# Reading a minibinder's interface with Ruminococcus isochorismatase

The starting design is a 73-residue minibinder that rests its second and third helices, and the long loop between them, against an isochorismatase from Ruminococcus.

Target sequence: MRFLLIIDMQEDYTGENRNRKRFPYDIEPLIDNVNNRIDSYSREHIVYIKNQFFWESPKREKSLSKGMNVVSDQIFTKRNNNSFKNIEFASFLREKNVTELEIIGIDGNYCVKATAIAASKAGYEVFLNENCIGIADTKKFRKSKMKMKRIGVRFL

Starting binder: GRAEIDRLTRETAADAGFTPKNTRRLRKAYEAHLTDDPHFDSADDLDDDEEDPDAVMDKLQPAFEALKKRAAQ

The two are predicted to dock like this:
Amino acid sequence: MRFLLIIDMQEDYTGENRNRKRFPYDIEPLIDNVNNRIDSYSREHIVYIKNQFFWESPKREKSLSKGMNVVSDQIFTKRNNNSFKNIEFASFLREKNVTELEIIGIDGNYCVKATAIAASKAGYEVFLNENCIGIADTKKFRKSKMKMKRIGVRFL
Amino acid sequence: GRAEIDRLTRETAADAGFTPKNTRRLRKAYEAHLTDDPHFDSADDLDDDEEDPDAVMDKLQPAFEALKKRAAQ
């Protein structure tokens, strides 16, 4: 059973007030591509991950990206780059008998990479859709992609 | 001030046995905390081929809490 995992698509990183030096993404096409993938899955097989690092205020609410289709209530918050550090998320995938993960979102060199590697090590078959991944440093991503491929991550 | 935070950061990092790289990461996390900045920049350094980013974050979090506690005193 394949789930779609959407990483860090949140207003902090995609909104008009974002730090554009850190998050220089072409937002409109990214969200369009993400929405197209969302449309390809049953809503029960879609999971959203929000990021709120341990140094950030717990009072600050993190909203998912404006314009992205939010079609399920399967939303988890991680405090690190690796989504599997959230025990509730890891348990949820096991309880749903998930075997395959398509991982999309931002950033290809950080949270997406860390989660993809952890998912592969945990025994999931992992697929990345590069058209649905925000990549701030494309030169660095060539290296990241080779590392992920070596571990068994597939690119669609 | 800044000088006091720099001193407390160095002391906290020394107690934790941090490298200069991890000391910089600790300082940047604390700056991000003070400004409530969601864009912690030292995440770039976590993707070094020589380091496990999970292990770095596991060390960083308790040092961050210790630094926050010291700075409140």

The two helices gather around an aromatic patch on the target, Phe53, Phe54 and Trp55, while the loop reaches target Arg22, Arg60 and Tyr110. All structures and binding outcomes here are computed predictions, not measurements. Each variant mutates the incumbent, meaning the best binder so far, and its mutations carry forward only if it takes the incumbent's place.

## The loop and its flanking helices

Problem: Binder His39 lies against target Asn19 and Phe23. Should I prioritize p.His39Tyr when choosing which binders to make?

Solution: Yes, predicted binding rises, and this becomes the incumbent. Tyr39 meets target Arg22 and Phe23, and its backbone hydrogen-bonds to Arg22. The gain may reflect how the loop settles as much as the ring itself.

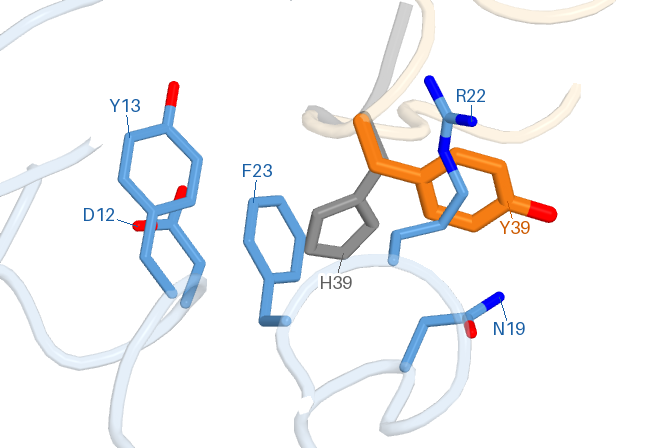
p.His39Tyr near target Asn19, Arg22 and Phe23, with the old side chain gray, the new one orange and target residues blue. These views use one predicted model apiece and draw its polar contacts as dashes; some don't hold up in repeat predictions, and the text doesn't count them.

Problem: Binder His33 touches target Trp55 and hydrogen-bonds to its backbone, while binder Met57 spans the aromatic patch. How should p.His33Tyr + p.Met57Val rank against the incumbent?

Solution: Below it in predicted binding. Tyr33 keeps the packing without the hydrogen bond, and the shorter Val57 reaches only target Phe54. Either loss could be responsible.

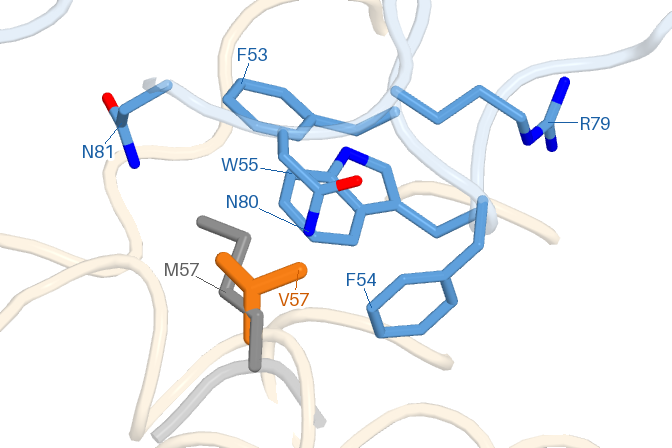
p.Met57Val beside target Phe53, Phe54 and Trp55.

Problem: Binder Asp36 bonds to target Ser57 and Arg60, and binder Asp58 forms a salt bridge with target Lys85. Does p.Asp36Asn + p.Asp58Pro strengthen predicted binding?

Solution: No, it is predicted to be far weaker. The binder cannot be placed reliably, so its contacts are unknown. Removing two paired charges and putting proline inside a helix are both plausible causes.

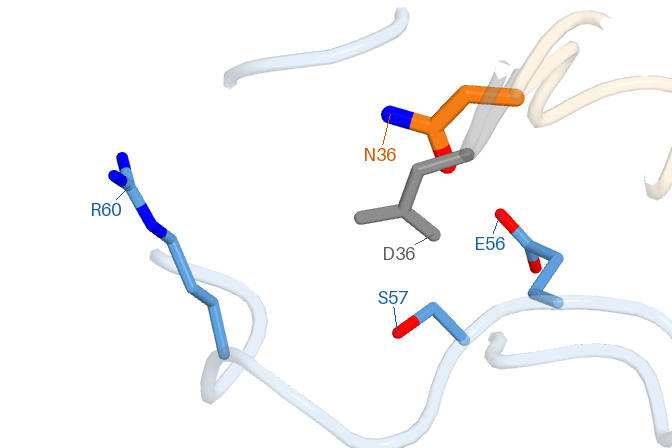
p.Asp36Asn with target Glu56, Ser57 and Arg60.

Problem: Binder Pro38 rests on target Asp12 and Tyr13, and binder Tyr39 on target Arg22 and Phe23. True or false: p.Pro38Asn + p.Tyr39Glu strengthens modelled binding.

Solution: False; modelled binding weakens. Asn38 hydrogen-bonds to target Asp12, and Glu39 to target Asn19. These polar contacts may not repay the loss of nonpolar packing or of proline's stiffness.

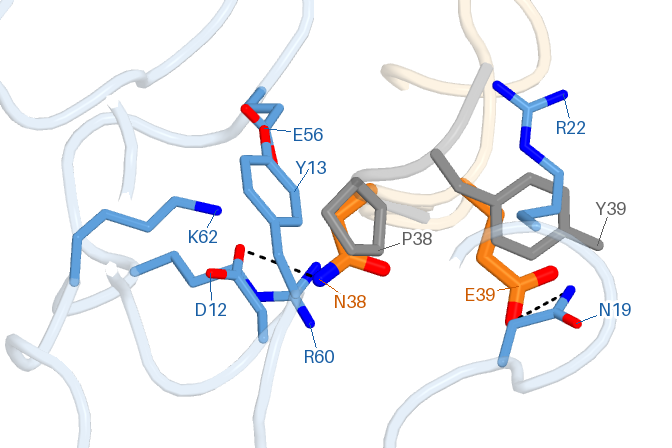
p.Pro38Asn + p.Tyr39Glu among target Asp12, Tyr13, Asn19, Arg22 and Arg60.

Problem: Besides its side-chain contacts, binder Tyr39 holds target Arg22 through a backbone hydrogen bond. Should I prioritize p.Tyr39Asn?

Solution: No, expected binding falls. The binder shifts, and Asn39 leaves target Arg22 and Phe23 for Asn19, suggesting that the loop sits less favorably.

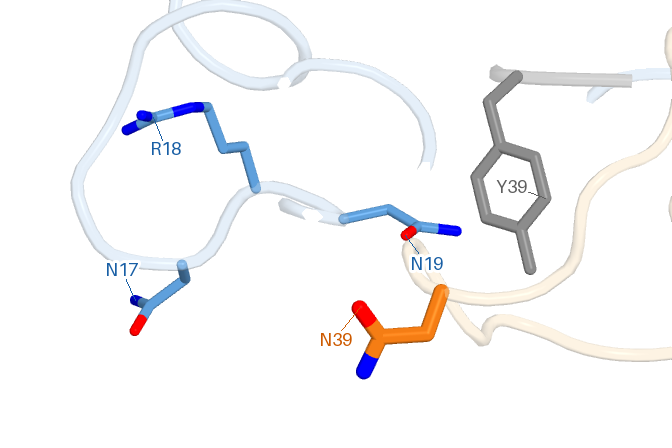
p.Tyr39Asn near target Asn17, Arg18 and Asn19, with the old binder laid onto the new pose.

Problem: Binder Pro38 touches target Asp12 and Tyr13, and binder Met57 covers the aromatic patch. Where should p.Pro38Leu + p.Met57Ile rank?

Solution: About level in predicted binding, so the incumbent stays. Leu38 adds contacts with target Phe23 and Arg60, and Ile57 still reaches across the patch. These hydrophobic replacements seem tolerated together, though the added packing brings no net gain.

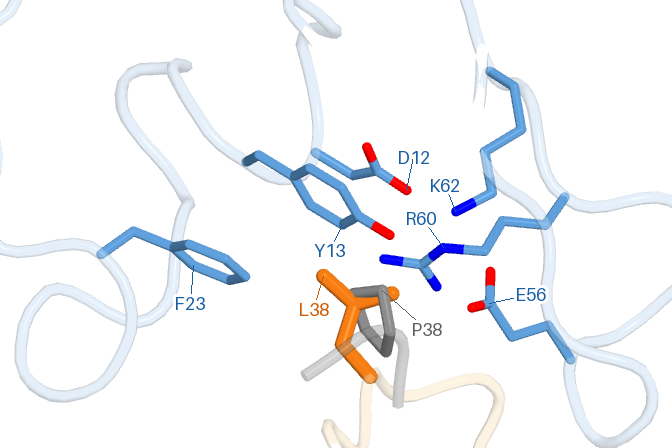
p.Pro38Leu among target Asp12, Tyr13, Phe23 and Arg60.

Problem: Binder His33 hydrogen-bonds to target Trp55, while binder Asp44 has no consistent partner in the incumbent. Does p.His33Tyr + p.Asp44Ala strengthen computed binding?

Solution: No, computed binding stays about the same, and neither mutation is kept. Tyr33 lies against target Trp55 without the hydrogen bond, and Ala44 remains unengaged. That bond may be dispensable, or offset by a new salt bridge from binder Asp47 to target Lys140.

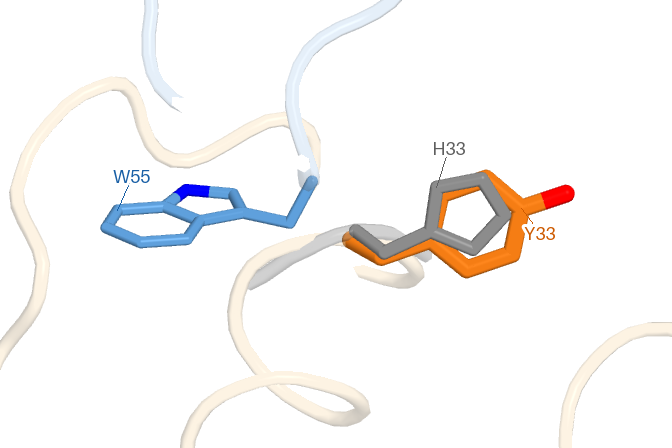
p.His33Tyr beside target Trp55.

Problem: Binder Asp36 sits near the like charge of target Glu56, pairs with target Arg60 and hydrogen-bonds to the backbone of target Ser57. True or false: p.Asp36Gly strengthens predicted binding.

Solution: False; predicted binding drops. The pose moves, and Gly36 retains only a backbone hydrogen bond to target Arg60. The carboxylate's bonds probably outweigh its repulsion, and glycine may also loosen the loop.

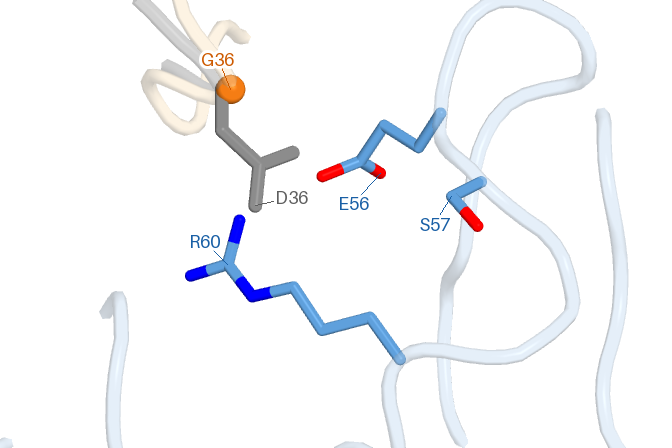
p.Asp36Gly with target Glu56, Ser57 and Arg60.

## Around the aromatic patch and the target's arginines

Problem: Binder Ala29, in the second helix, only grazes target Phe54 and Trp55. Should I prioritize p.Ala29Ile?

Solution: Yes, modelled binding rises, and Ile29 joins the incumbent. The binder repositions, with isoleucine seated against both aromatic side chains. Its larger hydrophobic surface likely fills space that alanine leaves open.

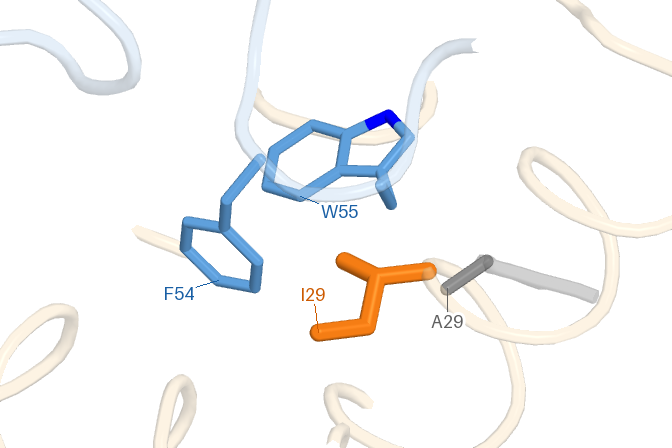
p.Ala29Ile beside target Phe54 and Trp55.

Problem: Binder Pro38 now rests on target Asp12. How should p.Pro38Arg rank against the incumbent?

Solution: Below it in expected binding. Arg38 lies against target Arg60, and binder Asp36 loses its hydrogen bonds to target Ser57 and Arg60. Repulsion between the two arginines is a likely cause.

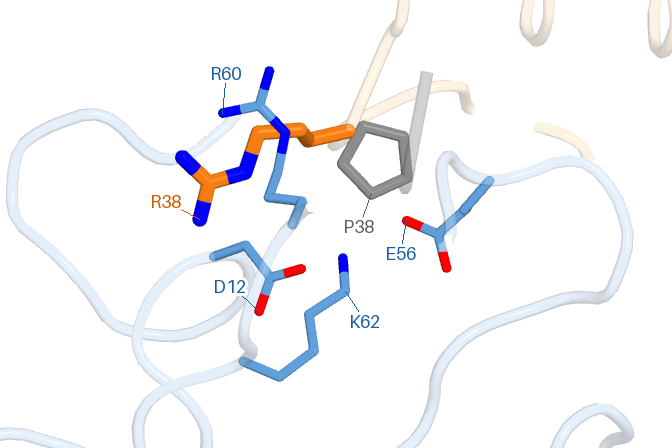
p.Pro38Arg among target Asp12, Glu56, Arg60 and Lys62.

Problem: Binder His33 bonds to target Trp55, and binder Tyr39 contacts target Asn19, Arg22 and Phe23. Does p.His33Tyr + p.Tyr39Asp strengthen predicted binding?

Solution: No, the prediction is weaker binding. In a shifted pose, Tyr33 lacks the hydrogen bond and Asp39 makes only a backbone bond to target Arg22. The earlier tolerance of Tyr33 casts suspicion on Asp39, without isolating it.

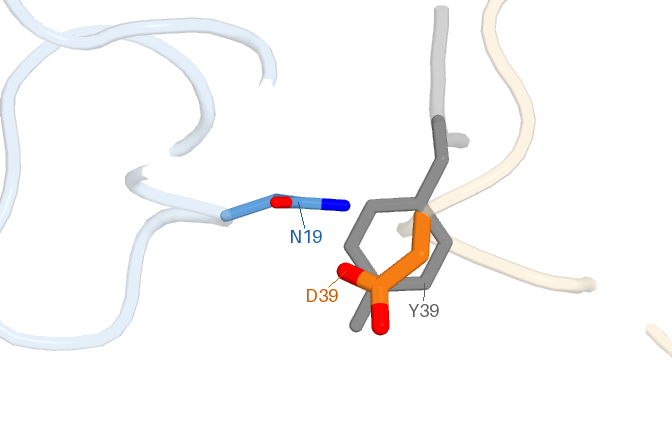
p.Tyr39Asp near target Asn19, with the old binder superimposed on the new pose.

Problem: Binder Asp41 forms a salt bridge with target Arg22, while binder Asp45, also in the loop, has no lasting contact. True or false: p.Asp41Thr + p.Asp45Val strengthens computed binding.

Solution: True, computed binding improves greatly, and both mutations carry forward. The pose changes: Thr41 nestles against target Phe23 and Phe53, Val45 brushes target Trp55, and binder Phe40 returns to that tryptophan. A less charged, more hydrophobic loop probably suits this aromatic surface, though each mutation's share is unknown.

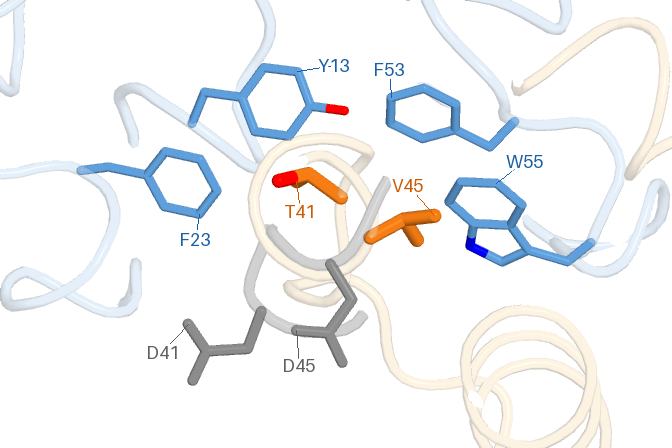
p.Asp41Thr + p.Asp45Val near target Phe23, Phe53 and Trp55, with the old binder laid onto the new pose.

## The target's asparagine stretch and its surroundings

Problem: In the third helix, binder Asp54 hydrogen-bonds to target Asn82, and binder Glu65 skims target Phe54. Should I prioritize p.Asp54His + p.Glu65Phe?

Solution: No, predicted binding falls sharply. His54 touches target Asn82 and Ala114 without the hydrogen bond, and Phe65 meets target Phe54. Losing that bond or the acidic charges may matter, but the contacts do not explain so large a drop.

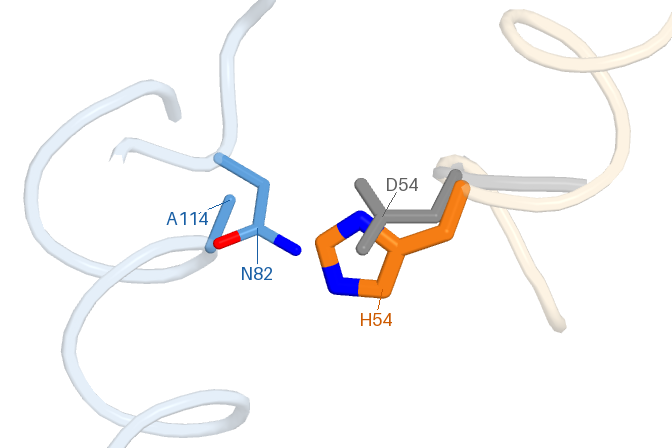
p.Asp54His beside target Asn82 and Ala114.

Problem: Binder Ser42 touches target Phe53 and hydrogen-bonds to target Asn81. Where should p.Ser42Pro rank?

Solution: Below the incumbent in modelled binding. Pro42 contacts target Phe53 and Trp55, but the hydrogen bond disappears and binder Thr41 loses its hold on Phe53. Proline has no hydroxyl and may force an awkward shape on the loop.

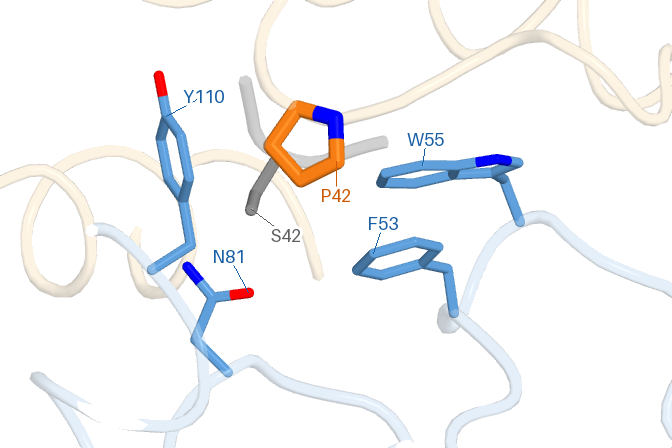
p.Ser42Pro among target Phe53, Trp55, Asn81 and Tyr110.

Problem: Binder Asp48 holds target Lys140 by a salt bridge and a backbone hydrogen bond, and binder Asp54 bonds to target Asn82. Does p.Asp48Asn + p.Asp54Glu strengthen predicted binding?

Solution: Yes, predicted binding strengthens, giving a new incumbent. Asn48 keeps the backbone bond and trades the salt bridge for a hydrogen bond to target Asp137. Glu54 bonds to target Asn81 and touches Ala114, while binder Leu46 meets target Tyr110. A neutral amide beside the target's acid could help, as could glutamate's longer reach.

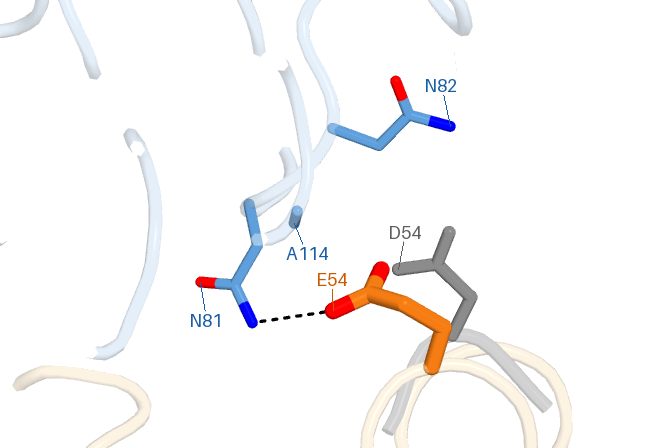
p.Asp54Glu with target Asn81, Asn82 and Ala114.

## The aromatic residues of the binder's loop

Problem: Binder Phe40 lies on target Trp55, while binder Gln61 touches target Phe54 and hydrogen-bonds to target Asn80. True or false: p.Phe40Gly + p.Gln61Phe strengthens expected binding.

Solution: False; expected binding is much weaker. Gly40 makes no stable contact, and Phe61 keeps only the packing against target Phe54. The missing ring, a floppier loop and the lost hydrogen bond could all contribute.

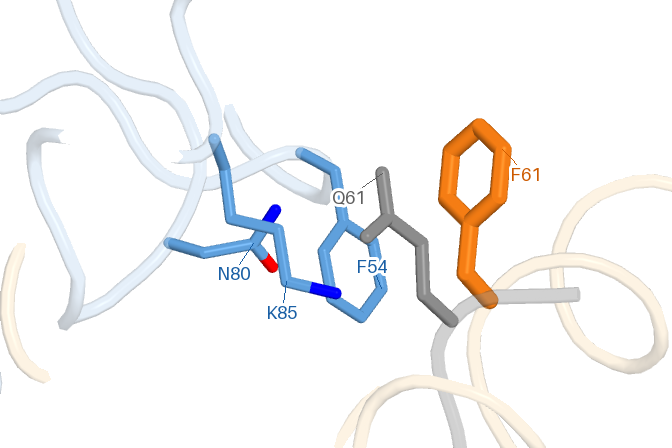
p.Gln61Phe near target Phe54, Asn80 and Lys85.

Problem: Binder Tyr39 now hydrogen-bonds with target Asn17 and Arg22 and touches Arg18, Asn19 and Phe23. Binder Ser42 engages target Phe53 and Asn81. Should I prioritize p.Tyr39Phe + p.Ser42Phe?

Solution: No, computed binding falls steeply. Phe39 retains only target Arg18 and Asn19, and Phe42 abandons serine's partners for target Trp55. A bulky ring at position 42 may displace the loop, but the two effects cannot be separated.

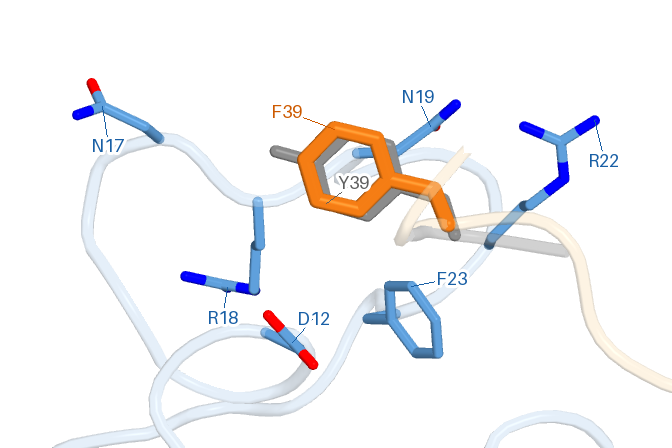
p.Tyr39Phe among target Asn17, Arg18, Asn19, Arg22 and Phe23.

Problem: Binder Tyr39 contacts target Asn17, Arg18, Asn19 and Phe23, and its backbone bonds to target Arg22. How should p.Tyr39Gly rank against the incumbent?

Solution: About level in predicted binding, so tyrosine stays. Gly39 keeps only the backbone bond to target Arg22. In this version of the loop, the side chain apparently contributes less than its contacts suggest.

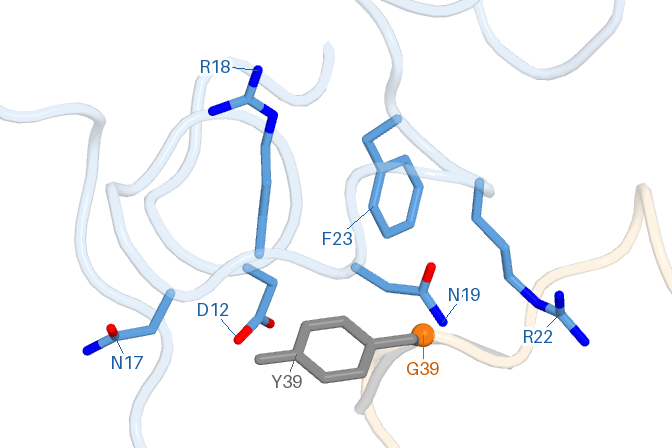
p.Tyr39Gly among target Asn17, Arg18, Asn19, Arg22 and Phe23.

## The whole interface

The best design overall carries p.Ala29Ile + p.His39Tyr + p.Asp41Thr + p.Asp45Val + p.Asp48Asn + p.Asp54Glu. Its interface is modelled with confidence, and it is predicted to bind far better than the start.

Final binder: GRAEIDRLTRETAADAGFTPKNTRRLRKIYEAHLTDDPYFTSADVLDNDEEDPEAVMDKLQPAFEALKKRAAQ

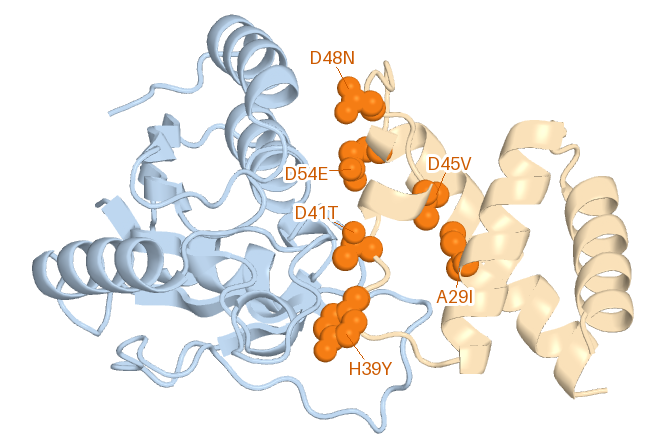
The final complex, with the target pale blue, the binder pale orange and side chains that differ from the start as orange spheres.

The predictions favor hydrophobic cover for target Phe54 and Trp55, supplied by binder Ile29, Phe40, Met57 and Phe64, with His33 alongside. They also favor a less acidic loop, with Thr41 against target Phe23 and Phe53 and Val45 nearby, a pair tested only together.

Around this core, they favor specific polar partners: binder Asp36 for target Ser57 and Arg60, and the small Ser42 for target Asn81. Binder Asn48 and Glu54, also tested only together, meet target Asp137 and Asn81. Binder Asp58 and Gln61 bond to target Lys85 and Asn80 and seem worth keeping, though neither is mutated alone. At binder position 39, tyrosine outranks histidine and asparagine, yet glycine matches it in the final setting.

The predictions argue against arginine at binder position 38, glycine at 36 and proline at 42. With less certainty, because the evidence comes from paired mutations, they also discourage acids at 39, a bulky ring at 42, histidine at 54 with phenylalanine at 65, proline in the third helix, and shrinking Phe40 or Met57 away from the aromatic patch.